# Designing a minibinder against a DUF3574 protein

The target is a DUF3574 domain-containing protein from Planctomycetaceae.

Target sequence: MKKFMTYLPLADNDGNAFPQSVIDGIIEDLCATFGGCTVGSTGTGYWKDGETLYVDKNISVSVAIDENSVEQAKAKVKEIGQLLKQEAMYFELFHSNVEIL

Starting binder sequence: SYDMVELMNEEDKAEFMALMNEAERVMKEKGYKRGFVFLPDVDGDEIDEESVQVPGDEEMKQKFLAFFQRVLAKRKAEQ

Backbone model:
Amino acid sequence: MKKFMTYLPLADNDGNAFPQSVIDGIIEDLCATFGGCTVGSTGTGYWKDGETLYVDKNISVSVAIDENSVEQAKAKVKEIGQLLKQEAMYFELFHSNVEIL
Amino acid sequence: SYDMVELMNEEDKAEFMALMNEAERVMKEKGYKRGFVFLPDVDGDEIDEESVQVPGDEEMKQKFLAFFQRVLAKRKAEQ
Repeated sequence: MKKFMTYLPLADNDGNAFPQSVIDGIIEDLCATFGGCTVGSTGTGYWKDGETLYVDKNISVSVAIDENSVEQAKAKVKEIGQLLKQEAMYFELFHSNVEIL
Repeated sequence: SYDMVELMNEEDKAEFMALMNEAERVMKEKGYKRGFVFLPDVDGDEIDEESVQVPGDEEMKQKFLAFFQRVLAKRKAEQ
């Protein structure tokens, strides 16, 4: 079992907030595609590339996935980035050791 | 809730940028295209430390946490 995290921007590149229905729809699609997800905190993402600091308001999302779904998960996050007109999307993969006690 | 940058004075902003430059260097050495830090919205005087994310580098995460906690502590002392 693995987990990935991504961050969904809450506004487009011009600073206009996405409708909540768009953000909710993306979260629902992630849940339906992979069988569930955890919506985390809202916050600020800071991206640094040379002299440029990019600042985005985001909401964190965690998704548990099968090990054989990693490429599907990457493709889905790229699709979300295209939908939200982002130049880059965060994708971090974790190896999870989940136990129920 | 607050954007952490709104709490920073000019010295804090300079220190933050130095940390961002270090994060960029470390992450590019690991193959990332950019440095990245996520900081959850601050509610009151507390940071949810588990929600602060610096990809794949615990040392950098601890440096950012220490910096953010110092910024919040200064604000609390001024109240």

Nothing here rests on measurement; every structure and every effect on binding is a prediction.

## Mutant 1: V5M

Following V5M, predicted binding is essentially unaltered, and the parent sequence stays. Valine and methionine in this binder loop both rest against target Tyr46, so the longer side chain finds no new partner. Elsewhere, binder Phe38 loses contact with target Asn58.

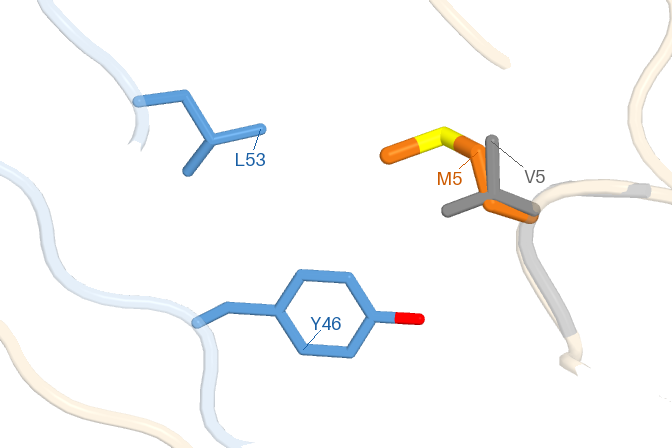
V5M beside target Tyr46 and Leu53, with the old side chain gray, the new one orange and target residues blue. Only one of the repeated predictions is pictured each time, with dashes for its possible hydrogen bonds; a bond that most other predictions lack is treated as absent in the text.

## Mutant 2: D48N

Engineered into the parent sequence, D48N roughly preserves modelled binding and is not kept. The loop aspartate only grazes target Ser41, and asparagine makes no lasting contact. Binder Val37 gains packing against target Tyr46 while binder Arg34 loses its salt bridge to target Asp49, changes that may offset each other.

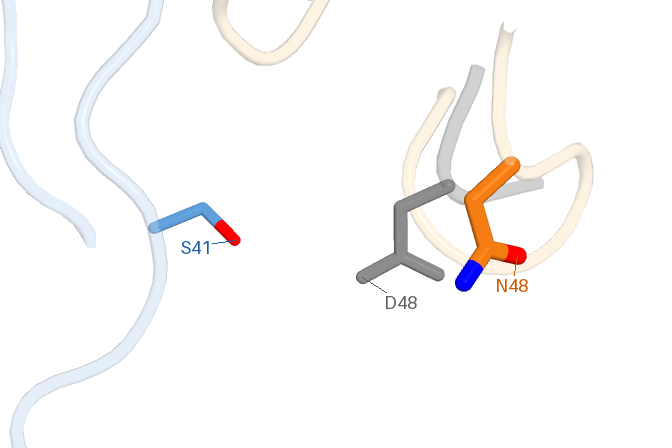
D48N near target Ser41.

## Mutant 3: P40A

Of the parent sequence and the P40A mutant, the better predicted binder is the mutant, which becomes the new parent. Either residue, in the binder's first strand, only brushes target Ser41, Thr42 and Gly43. The backbone of binder Gly56 gains a hydrogen bond to target Glu92, while binder Ser51 loses one to target Ser41. Proline fits poorly in most strands, so removing it may ease pairing with the target.

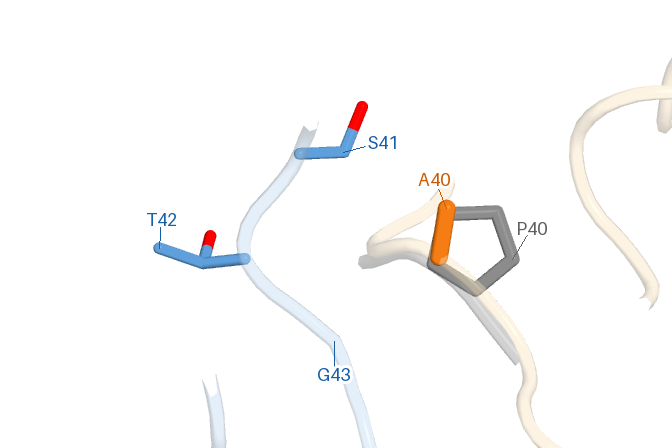
P40A beside target Ser41, Thr42 and Gly43.

## Mutant 4: V5M and G56E

Taken together, V5M and G56E are expected to tighten binding, and both loop replacements carry forward. Binder Met5 keeps the contact with target Tyr46, while binder Glu56 gives up glycine's backbone hydrogen bond and merely skims target Glu92. These contacts do not explain the gain. V5M alone is neutral, but in an earlier parent, so I cannot assign the credit.

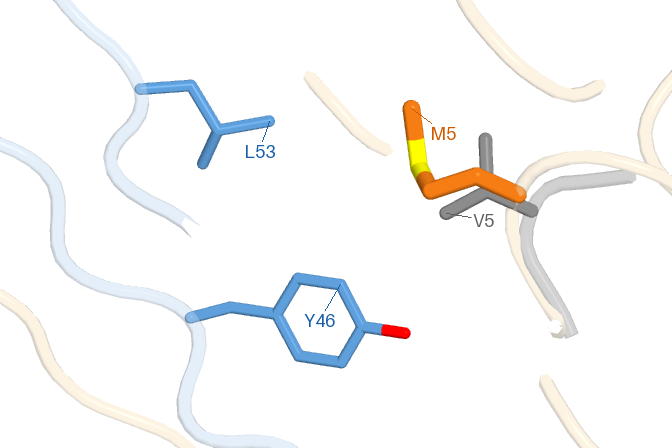
V5M with target Tyr46 and Leu53.

## Mutant 5: R75Y

With the parent sequence as the baseline, R75Y raises computed affinity and is retained. Neither residue at this site in the binder's second helix holds a contact with the target. Binder Met5 now reaches target Leu53, so the benefit may be indirect.

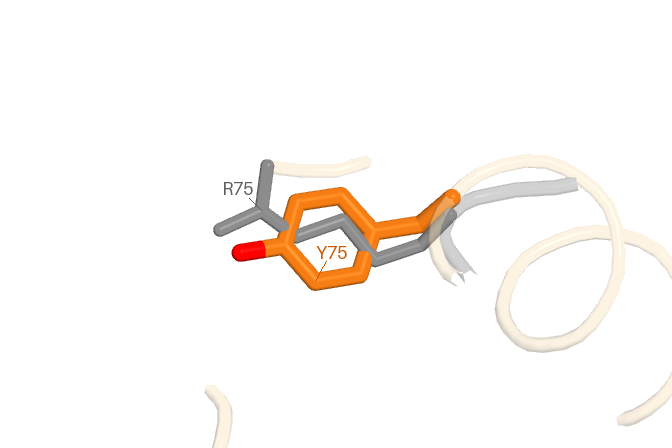
R75Y, with no target residue near enough to draw.

## Mutant 6: L39M

The L39M mutant is predicted to bind less strongly than the parent sequence, so leucine stays. This binder strand position keeps its main-chain hydrogen bond to target Thr44, but neighbouring binder Phe38 loses its packing against target Thr42. Leucine's branched shape may seat the strand better than flexible methionine does.

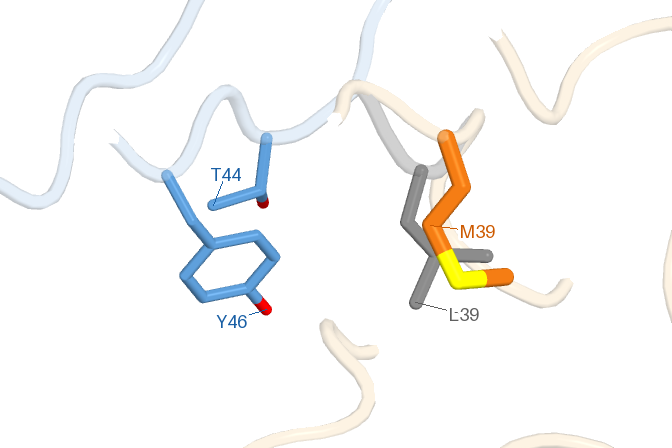
L39M beside target Thr44 and Tyr46.

## Mutant 7: N21E

After N21E, modelled binding is about the same, and the replacement is dropped. Asparagine in the binder's first helix hydrogen-bonds to target Lys48, whereas glutamate hardly reaches it. The opposite charges produce no salt bridge here.

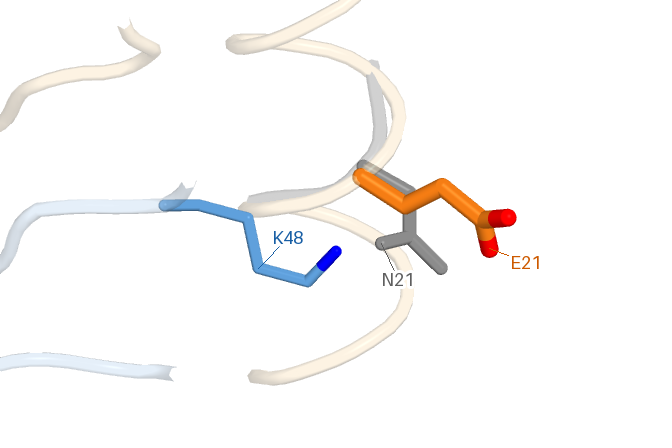
N21E near target Lys48.

## Mutant 8: M20F

Built into the parent sequence, M20F leaves predicted binding much as it is, and methionine stays. From the first helix, both side chains cover target Tyr46, Trp47 and Lys48, but phenylalanine loses target Leu53. Binder Phe16 picks up that leucine and binder Met5 gains target Val55, while binder Glu24 stops packing against target Lys48 and Asp49. The patch seems to rearrange without net benefit.

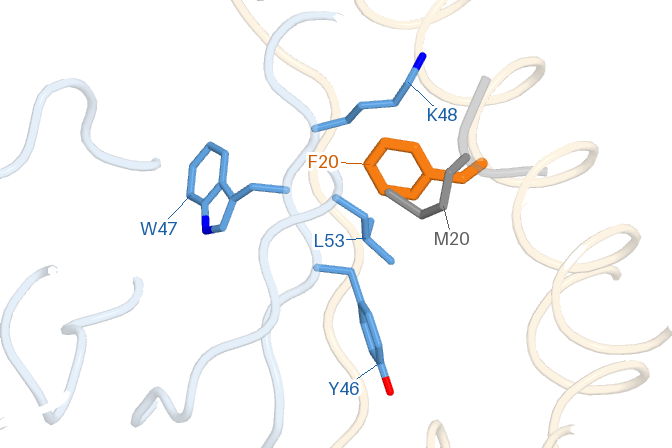
M20F with target Tyr46, Trp47, Lys48 and Leu53.

## Mutant 9: L39F

Between the parent sequence and L39F, the prediction favors the parent, which stands. As with methionine, the backbone bond to target Thr44 survives, but binder Phe38 comes away from target Thr42. Hydrophobicity alone is apparently not enough at this strand position.

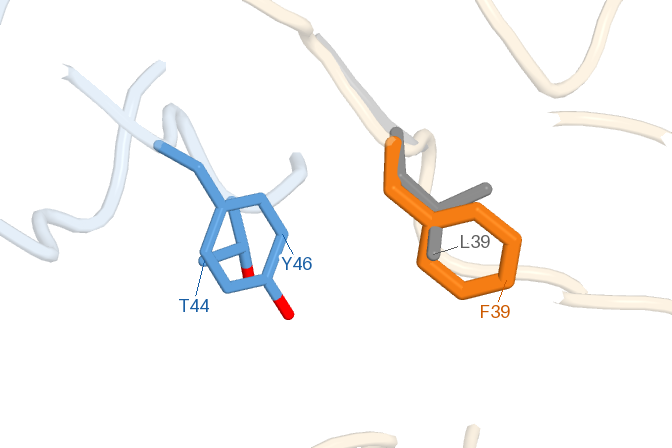
L39F beside target Thr44 and Tyr46.

## Mutant 10: Y32W

Taken alone, Y32W is expected to bind more tightly than the parent sequence, and it is adopted. Tyrosine in this binder loop has no stable target contact, whereas tryptophan lies against target Tyr90 and Glu92. The larger indole ring probably helps by burying more surface.

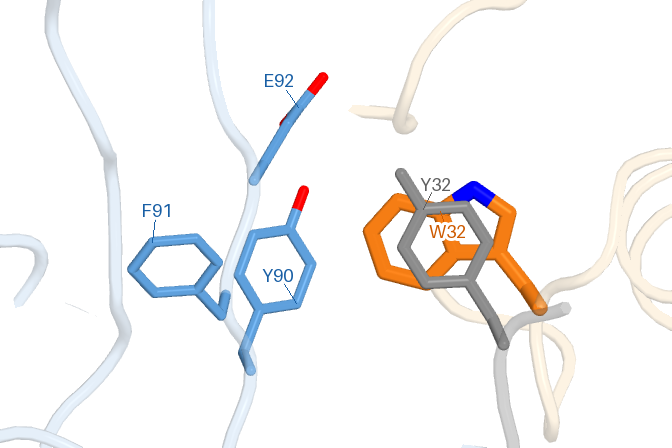
Y32W with target Tyr90, Phe91 and Glu92.

## Mutant 11: F16Q

Relative to the parent sequence, F16Q keeps computed affinity near baseline and is not taken up. Glutamine in the first helix still leans on target Tyr46, although binder Val37 loses its packing there. An aromatic ring seems dispensable at binder position 16.

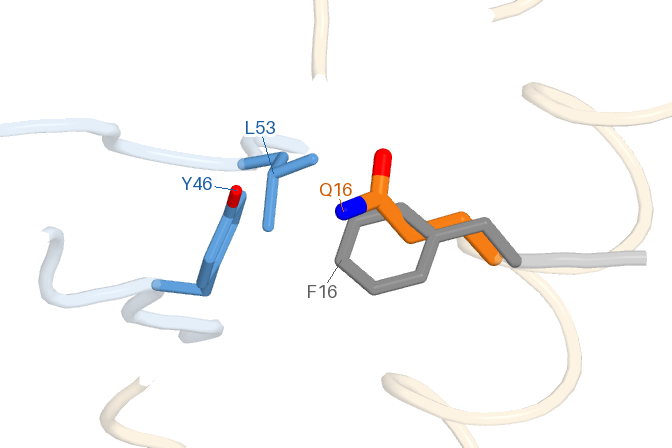
F16Q near target Tyr46 and Leu53.

## Mutant 12: K33S and F38S

The mutant carrying K33S and F38S binds less strongly in the model and is discarded. Binder loop position 33 makes only glancing contacts either way. In the strand, binder Phe38 spans target Tyr7, Thr42, Gly43 and Thr44, of which serine retains only Tyr7. Binder Trp32 and Phe36 also lose some packing. I suspect the missing ring, though the pair does not isolate it.

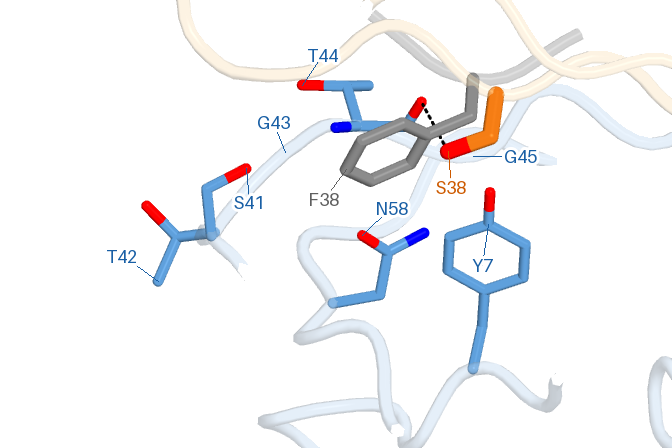
F38S facing target Tyr7, Ser41 through Gly45, and Asn58.

## Mutant 13: M17L and F68Y

Following M17L and F68Y, predicted binding is sharply reduced, and neither is kept. Binder Met17, in the first helix, lies against target Lys48 and Leu53, and leucine loses both. In the second helix, tyrosine loses phenylalanine's faint contact with target Tyr46. Binder Met20 also leaves target Trp47, and new contacts elsewhere do not compensate. Leucine's shorter reach, a poorly accommodated hydroxyl, or both could be responsible.

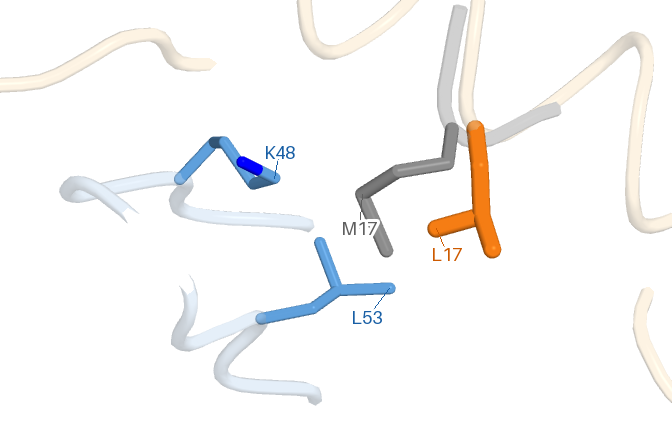
M17L near target Lys48 and Leu53.

## Mutant 14: L39G

Introduced into the parent sequence, L39G greatly loosens modelled binding and is rejected. The backbone bond to target Thr44 persists, but packing is lost between binder Met20 and target Trp47, and between binder Asp41 and target Thr42. Glycine probably leaves a cavity and a floppier strand, consistent with leucine's shape supporting the surrounding interface.

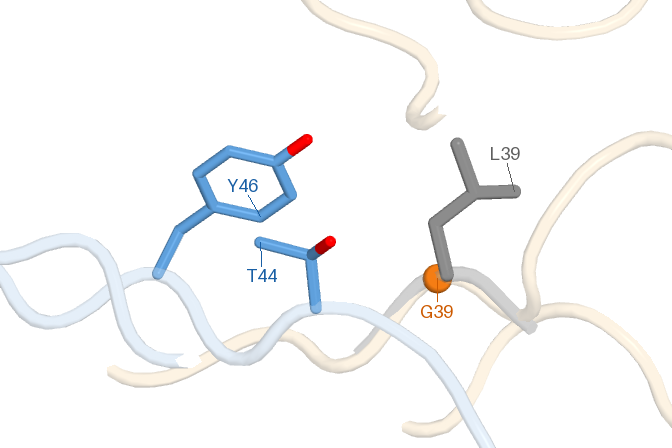
L39G beside target Thr44 and Tyr46.

## Mutant 15: Q53H

Of the parent sequence and Q53H, the stronger computed binder is the mutant, which carries forward. The loop glutamine only grazes target Tyr7. Histidine settles against that ring and hydrogen-bonds to target Glu92, a plausible fit for a polar aromatic side chain. Binder Phe38 also gains target Asn58, and binder Glu56 no longer sits near the like charge of target Glu92.

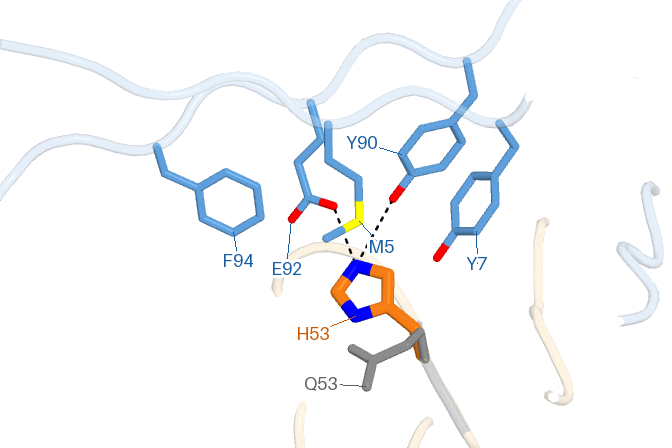
Q53H among target Met5, Tyr7, Tyr90, Glu92 and Phe94.

## Mutant 16: D41V

Against the parent sequence, D41V lowers predicted affinity, so aspartate stays. Valine in this binder loop preserves backbone pairing and packing with target Thr42. It cannot make aspartate's additional hydrogen bond to that threonine or its salt bridge to target Lys57, which likely accounts for the loss. Binder Glu56 also returns to the vicinity of target Glu92.

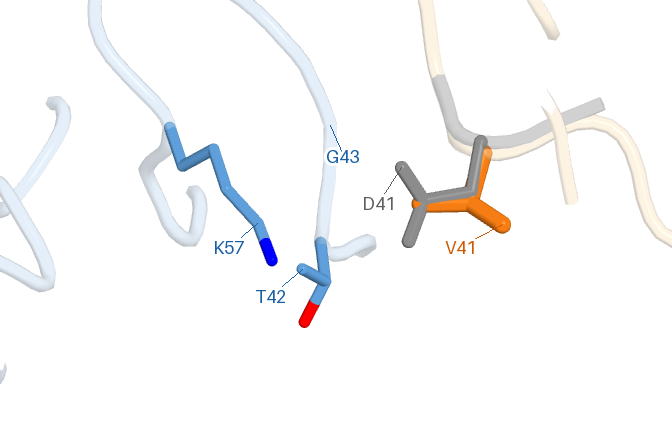
D41V with target Thr42, Gly43 and Lys57.

## Mutant 17: F38M

The F38M mutant is computed to bind less strongly than the parent sequence and is set aside. Methionine holds target Tyr7, Gly43, Thr44 and Asn58 but loses Ser41 and Thr42. The salt bridge from binder Arg34 to target Asp49 also goes. A flat ring probably covers the strand around target Gly43 better than methionine or serine can.

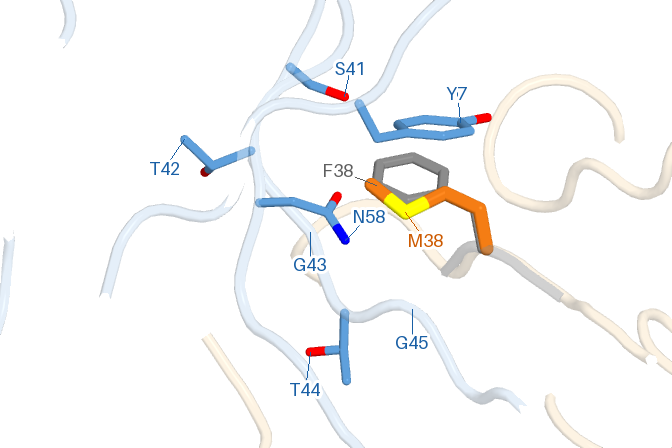
F38M facing target Tyr7, Ser41 through Gly45, and Asn58.

## What this target wants from a binder

The best design combines V5M, Y32W, P40A, Q53H, G56E and R75Y. It is predicted to bind far better than the start, with a confidently modelled interface.

Final binder sequence: SYDMMELMNEEDKAEFMALMNEAERVMKEKGWKRGFVFLADVDGDEIDEESVHVPEDEEMKQKFLAFFQRVLAKYKAEQ

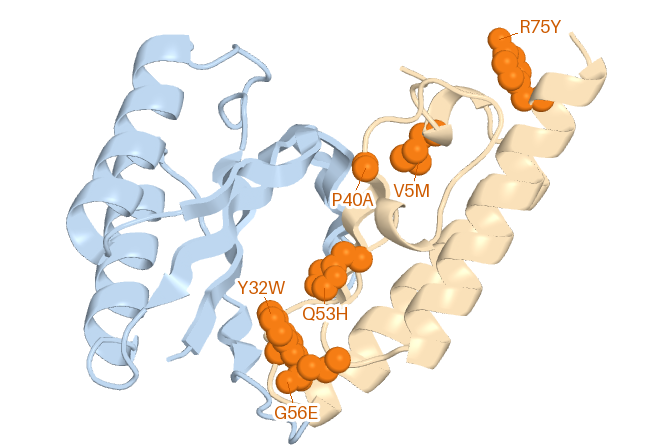
The final complex, with the target pale blue, the binder pale orange and side chains that differ from the start as orange spheres.

The predictions favor a binder that pairs with the target's strand, with binder Gly35, Val37, Leu39 and Asp41 making backbone hydrogen bonds to target Lys48, Tyr46, Thr44 and Thr42, respectively. Along this binder segment they prefer an aromatic ring at 38, leucine at 39, alanine over proline at 40, and a carboxylate at 41 facing target Lys57.

Beside the strand, flexible hydrophobic side chains at binder Met5, Met17 and Met20 cover the patch around target Tyr46, Lys48 and Leu53. Binder Glu24, Lys28 and Arg34 supply salt bridges, though no replacement tests them. Around target Tyr7, Tyr90 and Glu92, the models favor rings, with binder Trp32 and His53 adding to the packing of binder Phe36.

The predictions argue against methionine, phenylalanine or glycine at binder position 39, against losing the ring at 38 or the polar contacts at 41, and against combining M17L with F68Y.